User: The target is a LytR/AlgR family response regulator from Blautia.

Target sequence: MDITYVENIGRNVRYNLQSGRKIEAGRRNGTFEEVVAPLADEKEFVQTHKSFFVNLKYIKSIRENHVLLDNGTEIPVAKRRKTELQNKYMAYTFGDEII

Starting antibody Fv, numbered sequentially along each chain: VH: EVQLVESGGGLVQPDGSLRLSCAVSGYSVSDPHILNWIRQTPGKGLEWVASVFVGQPPRYNPSVKGRITISRDGSKNTFYLQMNSLRAEDTAVYYCAKDILVDTFFVPGVWGQGTLVTVSS VL: DIQLTQSPSSLSASVGDRVTITCRASKSVIKHRYNYLNWYQQKPGRAPKLLIYAASRLQSGVPSRFSGSGSGTDFTLTISSLQPEDFATYYCQQRRGFPLTFGQGTKVEIK

A model of the two together, with the target as the first chain:
Amino acid sequence: MDITYVENIGRNVRYNLQSGRKIEAGRRNGTFEEVVAPLADEKEFVQTHKSFFVNLKYIKSIRENHVLLDNGTEIPVAKRRKTELQNKYMAYTFGDEII
Amino acid sequence: EVQLVESGGGLVQPDGSLRLSCAVSGYSVSDPHILNWIRQTPGKGLEWVASVFVGQPPRYNPSVKGRITISRDGSKNTFYLQMNSLRAEDTAVYYCAKDILVDTFFVPGVWGQGTLVTVSS
Amino acid sequence: DIQLTQSPSSLSASVGDRVTITCRASKSVIKHRYNYLNWYQQKPGRAPKLLIYAASRLQSGVPSRFSGSGSGTDFTLTISSLQPEDFATYYCQQRRGFPLTFGQGTKVEIK
């Protein structure tokens, strides 16, 4: 199962797959950050916004206020998270020897 | 418009020291980015010297083994390259170059015009 | 470390000619589905200028007569119709990782 990004919508969490399929998780138990914490521990995901976790593998372009995914989806990037996004993307691109 | 201007080159004796400057306009040296130092000689062509990832530890070419240090000064919006124990093989034109982020690629894309360092013969 | 070898070291051609320059990497420059291979143009007394990134993608403002191709270890820069302003030395460069490395350059002279 190939997840491109995860979105928080109210108390629901939506998992967006590479196929275009969307999986709505049932009830959210805890905060969005707590629910997606297993993904946050994986080297291939980054939180770009309070309501969005993005799989670095599927980023096509990093722009001033958003990332563009391979499928054309635009995911917002909060100003305060831009540094973390760029640093994580650099580490993803160049591997462990950079950080 | 991003611009980089190197300065501080000149004639230096073997085993001497020199500090190069890379004056930056168009962005803050404290913003997240990659700044590279790259040098060029007729014999060795283009050679990477060092990079800094602002917010991460810098990387250095092994060939400069502890003789080279990158630093920056936010109040002057300038990067520095401190070079110590200079040798004849350090004679080169030194460029600073900022990566641009195009699509998802970090690529050295904005270059200064270079500053010549000559280690006397 | 990844070594880059260009061929030829120099060439002479006429305005309008199709020119090809090759770059061979000692190891694959592919990481996470992309080729981390760039091409630069350098004119005498000037800094290198980015032409092509990710093996085949044209940088903004670069004339469309320039193109790049190849994957893995073998790459080509093509100038489809050489112009007088294309007199320069051309370098390939990789940063799949550190250290960054450059090819030794190919000098293009216009007759």

Model: All structures and binding effects here come from computation, not measurement.

User: The starting design has no reliable pose, so its contacts are unknown. What happens to predicted affinity with proline in place of VH Val54 (CDR-H2) and lysine in place of VL Arg33 (CDR-L1)?

Model: Predicted affinity holds about steady, so the starting design remains the baseline. Neither new residue keeps a contact with the target.

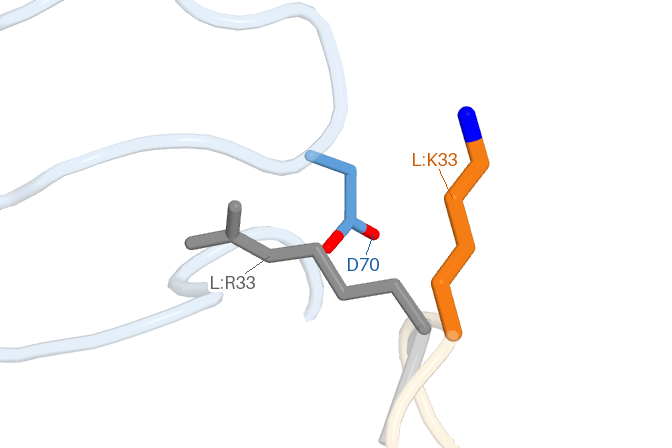
VL Arg33 (gray) to lysine (orange) near target Asp70 (blue), with the old binder laid onto the new pose. Here and below, any dashes link polar atoms that lie close in one sampled model; the discussion ignores those that don't recur across predictions.

User: Is a mutant predicted to bind weaker or stronger with serine in place of VH Pro57 (CDR-H2), valine in place of VH Thr104 (CDR-H3), lysine in place of VL Arg33 and tryptophan in place of VL Leu100 (CDR-L3)?

Model: Far stronger, by prediction, and it becomes the baseline. VH Val104 nestles against target Ile59, Lys60, Ser61 and Tyr89. VL Trp100 meets target Phe94, VL Lys33 forms a salt bridge with target Asp70, and VH Ser57 has no lasting contact. Added nonpolar packing and charge pairing plausibly anchor the binder, though no mutation can be credited alone.

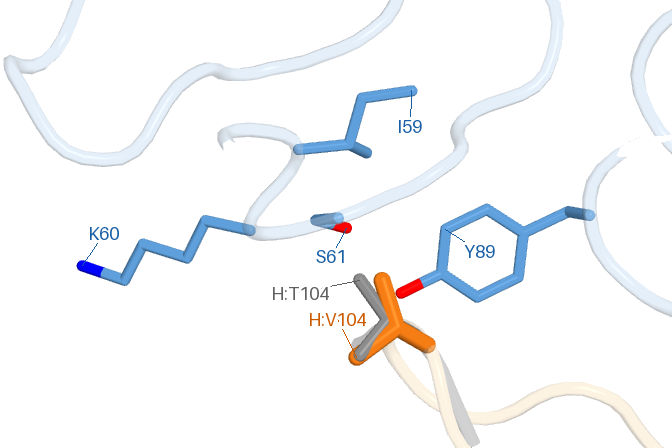
VH Thr104 to valine, with target Ile59, Lys60, Ser61 and Tyr89.

User: Besides those contacts, VL His32 rests on target Tyr92 and VL Gly97 grazes target Glu97. How would modelled binding shift with isoleucine in place of VH Val104 and arginine in place of each of VL His32, Lys33 and Gly97?

Model: It is predicted to hardly shift, and the baseline stays. The pose moves, bringing VH Ile104 against target Ser61, Ile62 and Tyr89. VL Arg32 takes over the bridge to target Asp70, VL Arg33 sits by the like-charged target Lys60, and VL Arg97 remains marginal. Gains and losses may cancel.

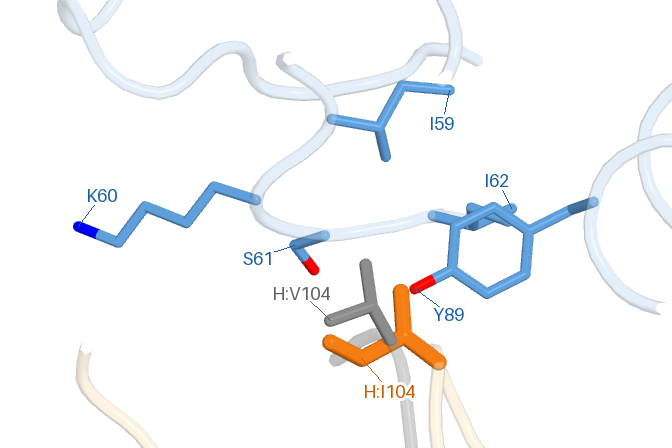
VH Val104 to isoleucine, with target Ile59 to Ile62 and Tyr89.

User: VH Ser30 (CDR-H1) has no stable contact, while VH Asp103 (CDR-H3) hydrogen-bonds to target Ile62, backbone to backbone. Is a gain in binding expected with aspartate in place of Ser30 and tyrosine in place of Asp103?

Model: Yes, the mutant gains predicted binding, and both mutations carry forward. VH Tyr103 keeps the backbone bond and adds packing against target Ser61, which may help. VH Asp30 has no lasting contact, but its contribution cannot be excluded.

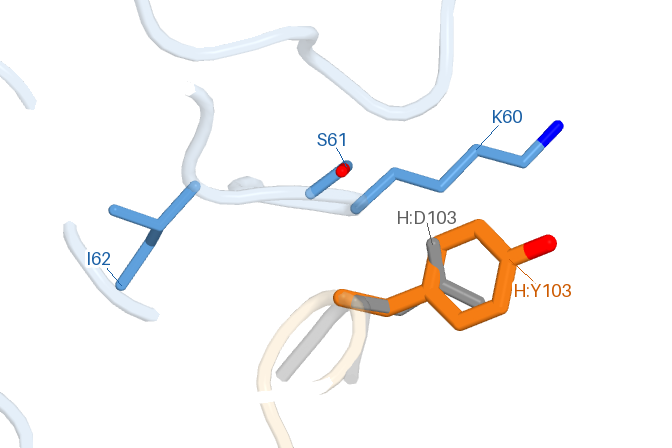
VH Asp103 to tyrosine, with target Lys60, Ser61 and Ile62.

User: In CDR-H2, VH Phe53 lies on target Phe94, and VH Val54 brushes target Asn87 and Met90. Does leucine in place of each improve predicted binding?

Model: No, modelled binding is far worse, so both are dropped. VH Leu53 reaches target Met90, Ala91 and Phe94, while VH Leu54 disengages. The pose shifts and CDR-H3 loses packing and its backbone bond at target Ile62, a likely cost.

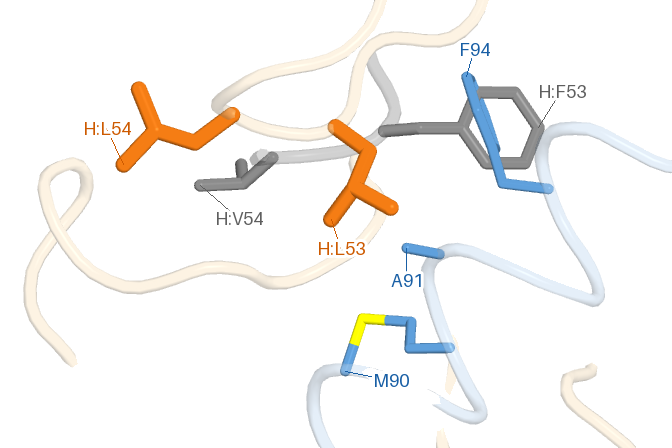
VH Phe53 and Val54 to leucines, with target Met90, Ala91 and Phe94 and the old binder laid onto the new pose.

User: VH Gln56 skims target Asn87, Met90 and Ala91, and VH Val102 has no regular partner. Give a verdict on glycine in place of Gln56 and leucine in place of Val102: is predicted binding tighter, looser or the same?

Model: Tighter, as computed, making this the baseline. VH Gly56 only grazes target Ile98 and Ile99, and VH Leu102 finds no partner, but VH Ser57 gains a bond between its backbone and that of target Ile98. Glycine's flexibility may let CDR-H2 settle there.

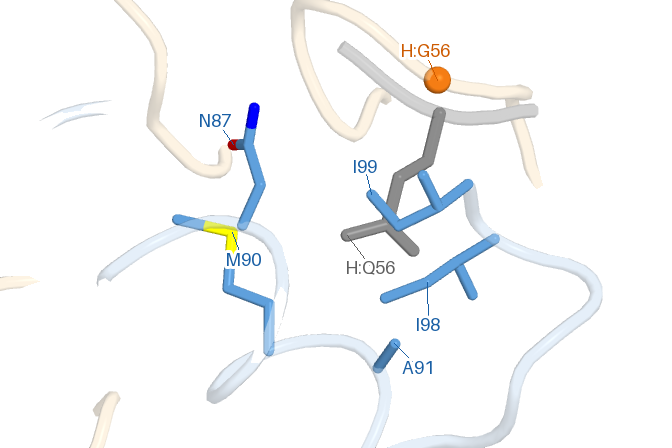
VH Gln56 to glycine, with target Asn87, Met90, Ala91, Ile98 and Ile99.

User: VH Tyr103 holds target Ser61 and Ile62, and VL Trp100 leans on target Phe94. What happens to computed affinity with glutamate in place of Tyr103 and isoleucine in place of Trp100?

Model: Predicted affinity falls sharply, and the baseline stands. No reliable pose remains. Since acidic aspartate was tolerated at VH 103, losing the broad tryptophan ring seems the likelier cause.

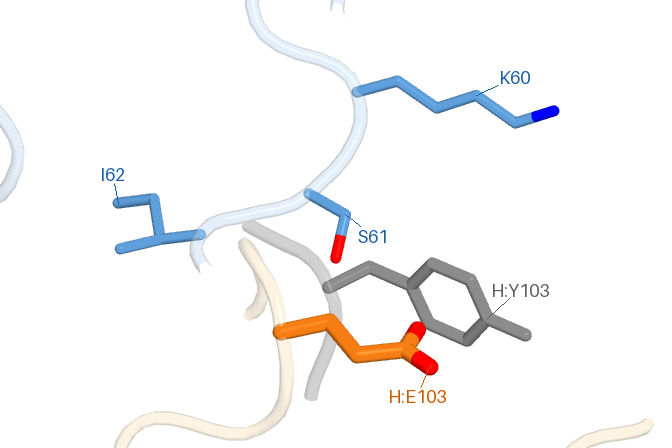
VH Tyr103 to glutamate, with target Lys60, Ser61 and Ile62.

User: VH Phe53 touches target Phe94 and Ile98, while VL Lys33 bonds to target Asp70 and the target's Lys57 backbone. Would modelled binding be weaker or stronger with tyrosine in place of Phe53 and proline in place of Lys33?

Model: Far weaker, by prediction, so neither is kept. The binder cannot be placed with confidence. Proline cannot form the salt bridge, and tyrosine's hydroxyl may suit the nonpolar patch poorly.

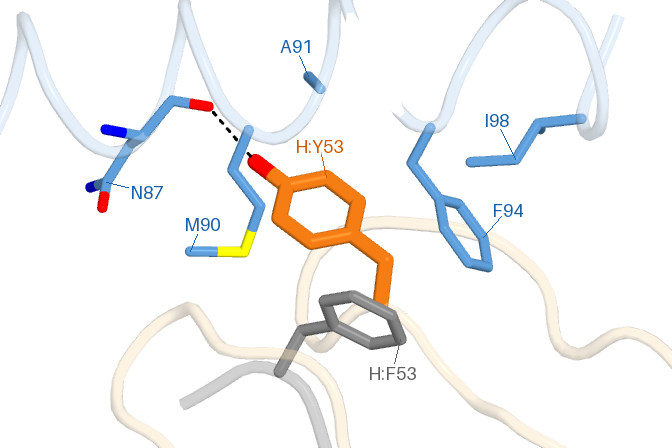
VH Phe53 to tyrosine, with target Met90, Phe94 and Ile98 among the residues drawn.

User: In CDR-L3, VL Arg95 contacts target Phe94, and VL Phe98 contacts target Phe94 and Ile98. How would predicted binding shift with tyrosine in place of Arg95 and leucine in place of Phe98?

Model: It is expected to weaken greatly, leaving the baseline unchanged. There is no dependable pose to inspect, but either mutation could disturb the fit around target Phe94.

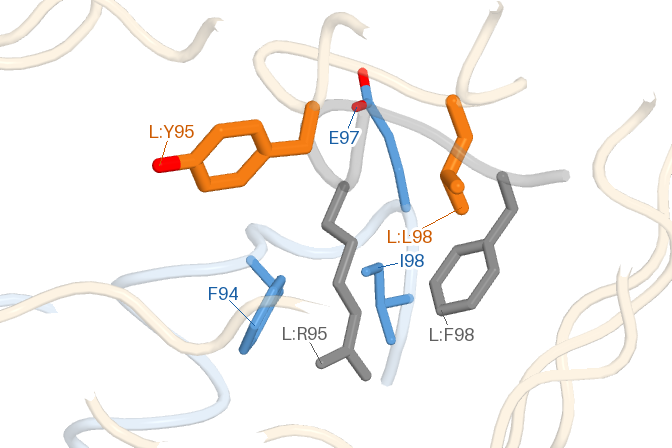
VL Phe98 to leucine and VL Arg95 to tyrosine, with target Phe94, Glu97 and Ile98.

User: VH Arg59 pairs with target Glu97, VH Phe53 covers target Phe94 and Ile98, and VH Tyr103 and Val104 line the target strand around Ser61. Is a binding gain expected with leucine in place of Phe53, lysine in place of Arg59, serine in place of Tyr103 and aspartate in place of Val104?

Model: No, the predicted loss is large, and the mutant is discarded. It has no trustworthy pose. Burying a charge where valine packed is a plausible penalty, though the other mutations may contribute.

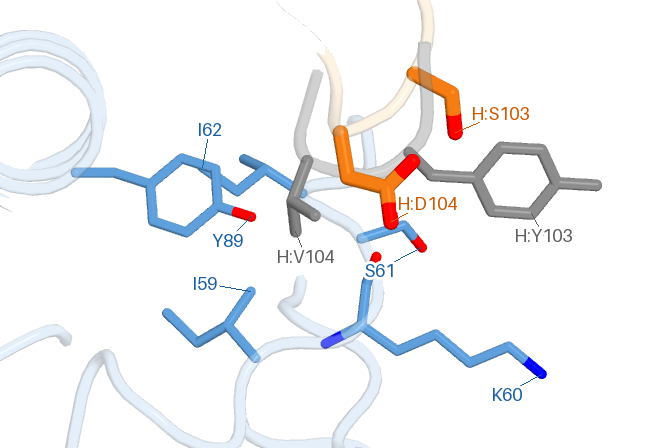
VH Val104 to aspartate and VH Tyr103 to serine, with target Ile59 to Ile62 and Tyr89.

User: VH Val104 fits against that strand and target Tyr89, and VL Arg95 against target Phe94. Does isoleucine in place of Val104, with tyrosine in place of Arg95, improve predicted binding?

Model: No, computed binding is far worse, and the baseline holds. No clear pose emerges. VH Ile104 appeared in a neutral mutant, whereas both mutants with VL Tyr95 lose their pose, so suspicion falls on the tyrosine.

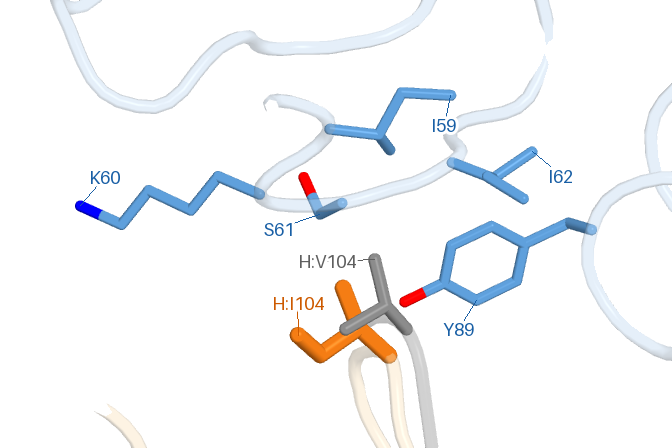
VH Val104 to isoleucine, with target Ile59 to Ile62 and Tyr89.

User: VH Leu35 (CDR-H1) lacks a stable contact, VH Val54 grazes target Asn87, and VH Tyr103 engages target Ser61 and Ile62. What is the verdict on tyrosine in place of Leu35, proline in place of Val54 and aspartate in place of Tyr103?

Model: Tighter, by prediction, and all three enter the baseline. VH Pro54 presses on target Asn87 and Met90, VH Asp103 keeps the backbone bond, and VH Tyr35 has no lasting contact. VH Asp30 and Leu101 pick up target Gln86, though some contacts elsewhere disappear. Proline brought no evident gain in the first mutant, so any benefit probably needs an established pose.

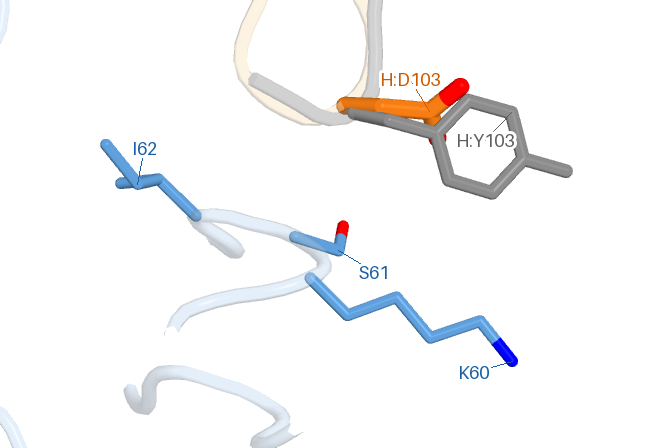
VH Tyr103 to aspartate, with target Lys60, Ser61 and Ile62.

User: VH Phe53 sits on target Phe94 and Ile98, VH Leu101 on target Ile62 and Gln86, and VL Tyr34 skims target Ile59, Lys60, Asp70 and Tyr89. What happens to predicted affinity with tyrosine in place of both Phe53 and Leu101, and phenylalanine in place of Tyr34?

Model: Modelled affinity falls steeply, so none is kept. VH Tyr53 moves to target Met90 and Ile99, VH Tyr101 retains only target Gln86, and VL Phe34 stays peripheral. The backbone pairing with target Ile62 is lost too. A poorer grip on target Phe94 and Ile62 may explain the fall.

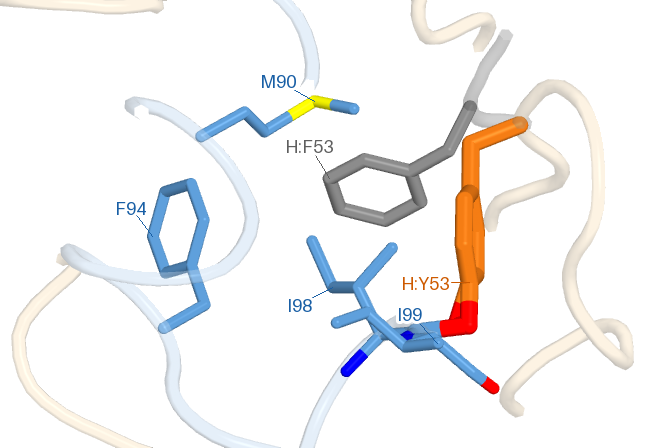
VH Phe53 to tyrosine, with target Met90, Phe94, Ile98 and Ile99.

User: VH Arg59 bridges to target Glu97, and VL Arg57 (CDR-L2) has no regular partner. Is computed binding weaker or stronger with lysine in place of Arg59 and tyrosine in place of Arg57?

Model: Probably neither; the predictions are roughly equal and the baseline stays. VH Lys59 preserves the salt bridge and VL Tyr57 remains unengaged, suggesting that either positive side chain serves at VH 59.

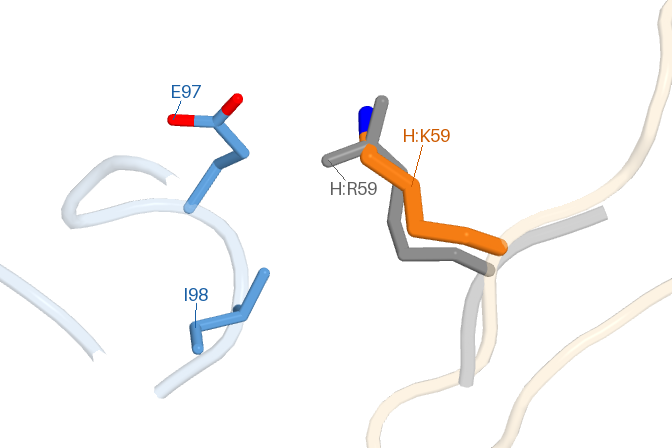
VH Arg59 to lysine, with target Glu97 and Ile98.

User: VH Phe53 contacts target Phe94 and Ile98, and VL Lys31 hydrogen-bonds to the target's Thr93 backbone. How would modelled binding shift with valine in place of each?

Model: It is predicted to weaken greatly, and both are rejected. VH Val53 touches target Met90 and Ile98 but misses Phe94, and neighboring VH Pro54 loses its packing. VL Val31 merely brushes target Thr93. Valine's short reach and lack of a side-chain hydrogen-bond donor could both matter.

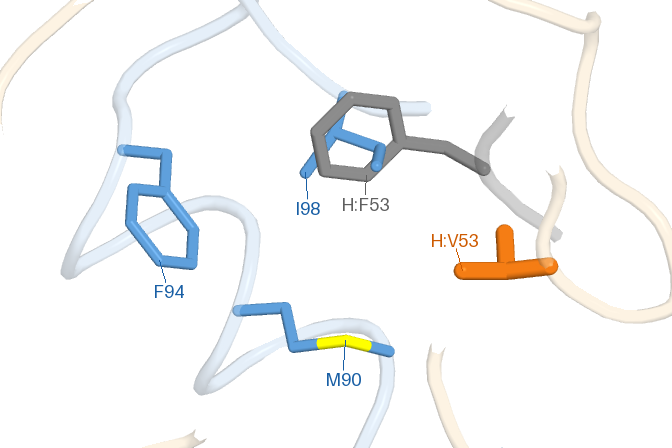
VH Phe53 to valine, with target Met90, Phe94 and Ile98.

User: VL His32 rests on target Tyr92, VL Phe98 on target Phe94 and Ile98, and VL Trp100 on target Phe94. Is a binding gain predicted with tyrosine in place of His32, methionine in place of Phe98 and leucine in place of Trp100?

Model: No, computed binding drops heavily, and the baseline stands. VL Tyr32 still engages target Tyr92, but VL Met98 turns to target Glu97 and VL Leu100 loses contact. Removing aromatic partners from target Phe94 is the likely reason.

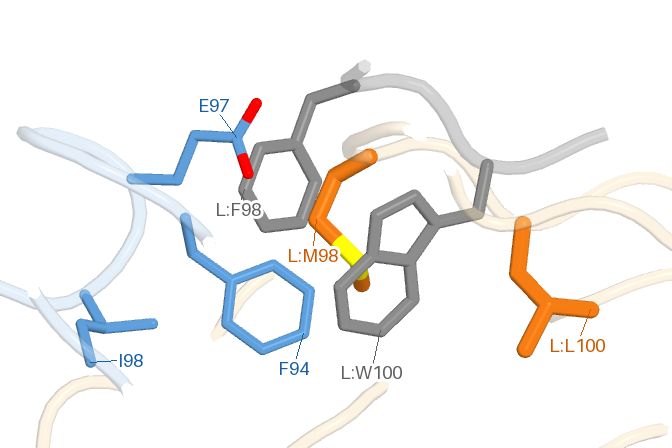
VL Phe98 to methionine and VL Trp100 to leucine, with target Phe94, Glu97 and Ile98.

User: Which design is best overall?

Model: The current baseline, predicted to bind far better than the start. It carries VH Asp30, Tyr35, Pro54, Gly56, Ser57, Leu102 and Val104, plus VL Lys33 and Trp100.

Its sequence: VH: EVQLVESGGGLVQPDGSLRLSCAVSGYSVDDPHIYNWIRQTPGKGLEWVASVFPGGSPRYNPSVKGRITISRDGSKNTFYLQMNSLRAEDTAVYYCAKDILLDVFFVPGVWGQGTLVTVSS VL: DIQLTQSPSSLSASVGDRVTITCRASKSVIKHKYNYLNWYQQKPGRAPKLLIYAASRLQSGVPSRFSGSGSGTDFTLTISSLQPEDFATYYCQQRRGFPWTFGQGTKVEIK

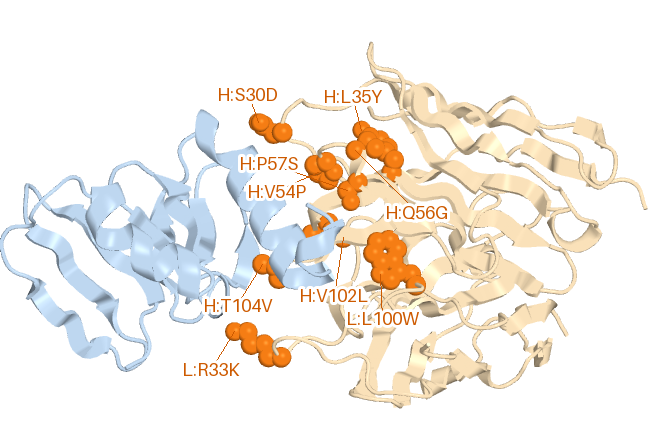
The final complex, with the target pale blue, the binder pale orange and side chains that differ from the start as orange spheres.

User: What does this target want from a binder?

Model: The predictions favor aromatic rings around the helix bearing target Met90, Phe94 and Ile98, supplied by VH Phe53 and Phe106 and VL Phe98 and Trp100, with VH Pro54 alongside. At the target's strand, they favor a compact nonpolar residue at VH 104, leucine at VH 101, and a backbone bond from VH 103 to target Ile62, which aspartate or tyrosine can provide. Positive side chains at VL 33 and VH 59 complement target Asp70 and Glu97.

They disfavor mutants that shrink the rings around target Phe94 or introduce tyrosine at VH 53 or VL 95, aspartate at VH 104 or proline at VL 33. Because these mutations all came in combinations, the overall pattern is firmer than any single attribution.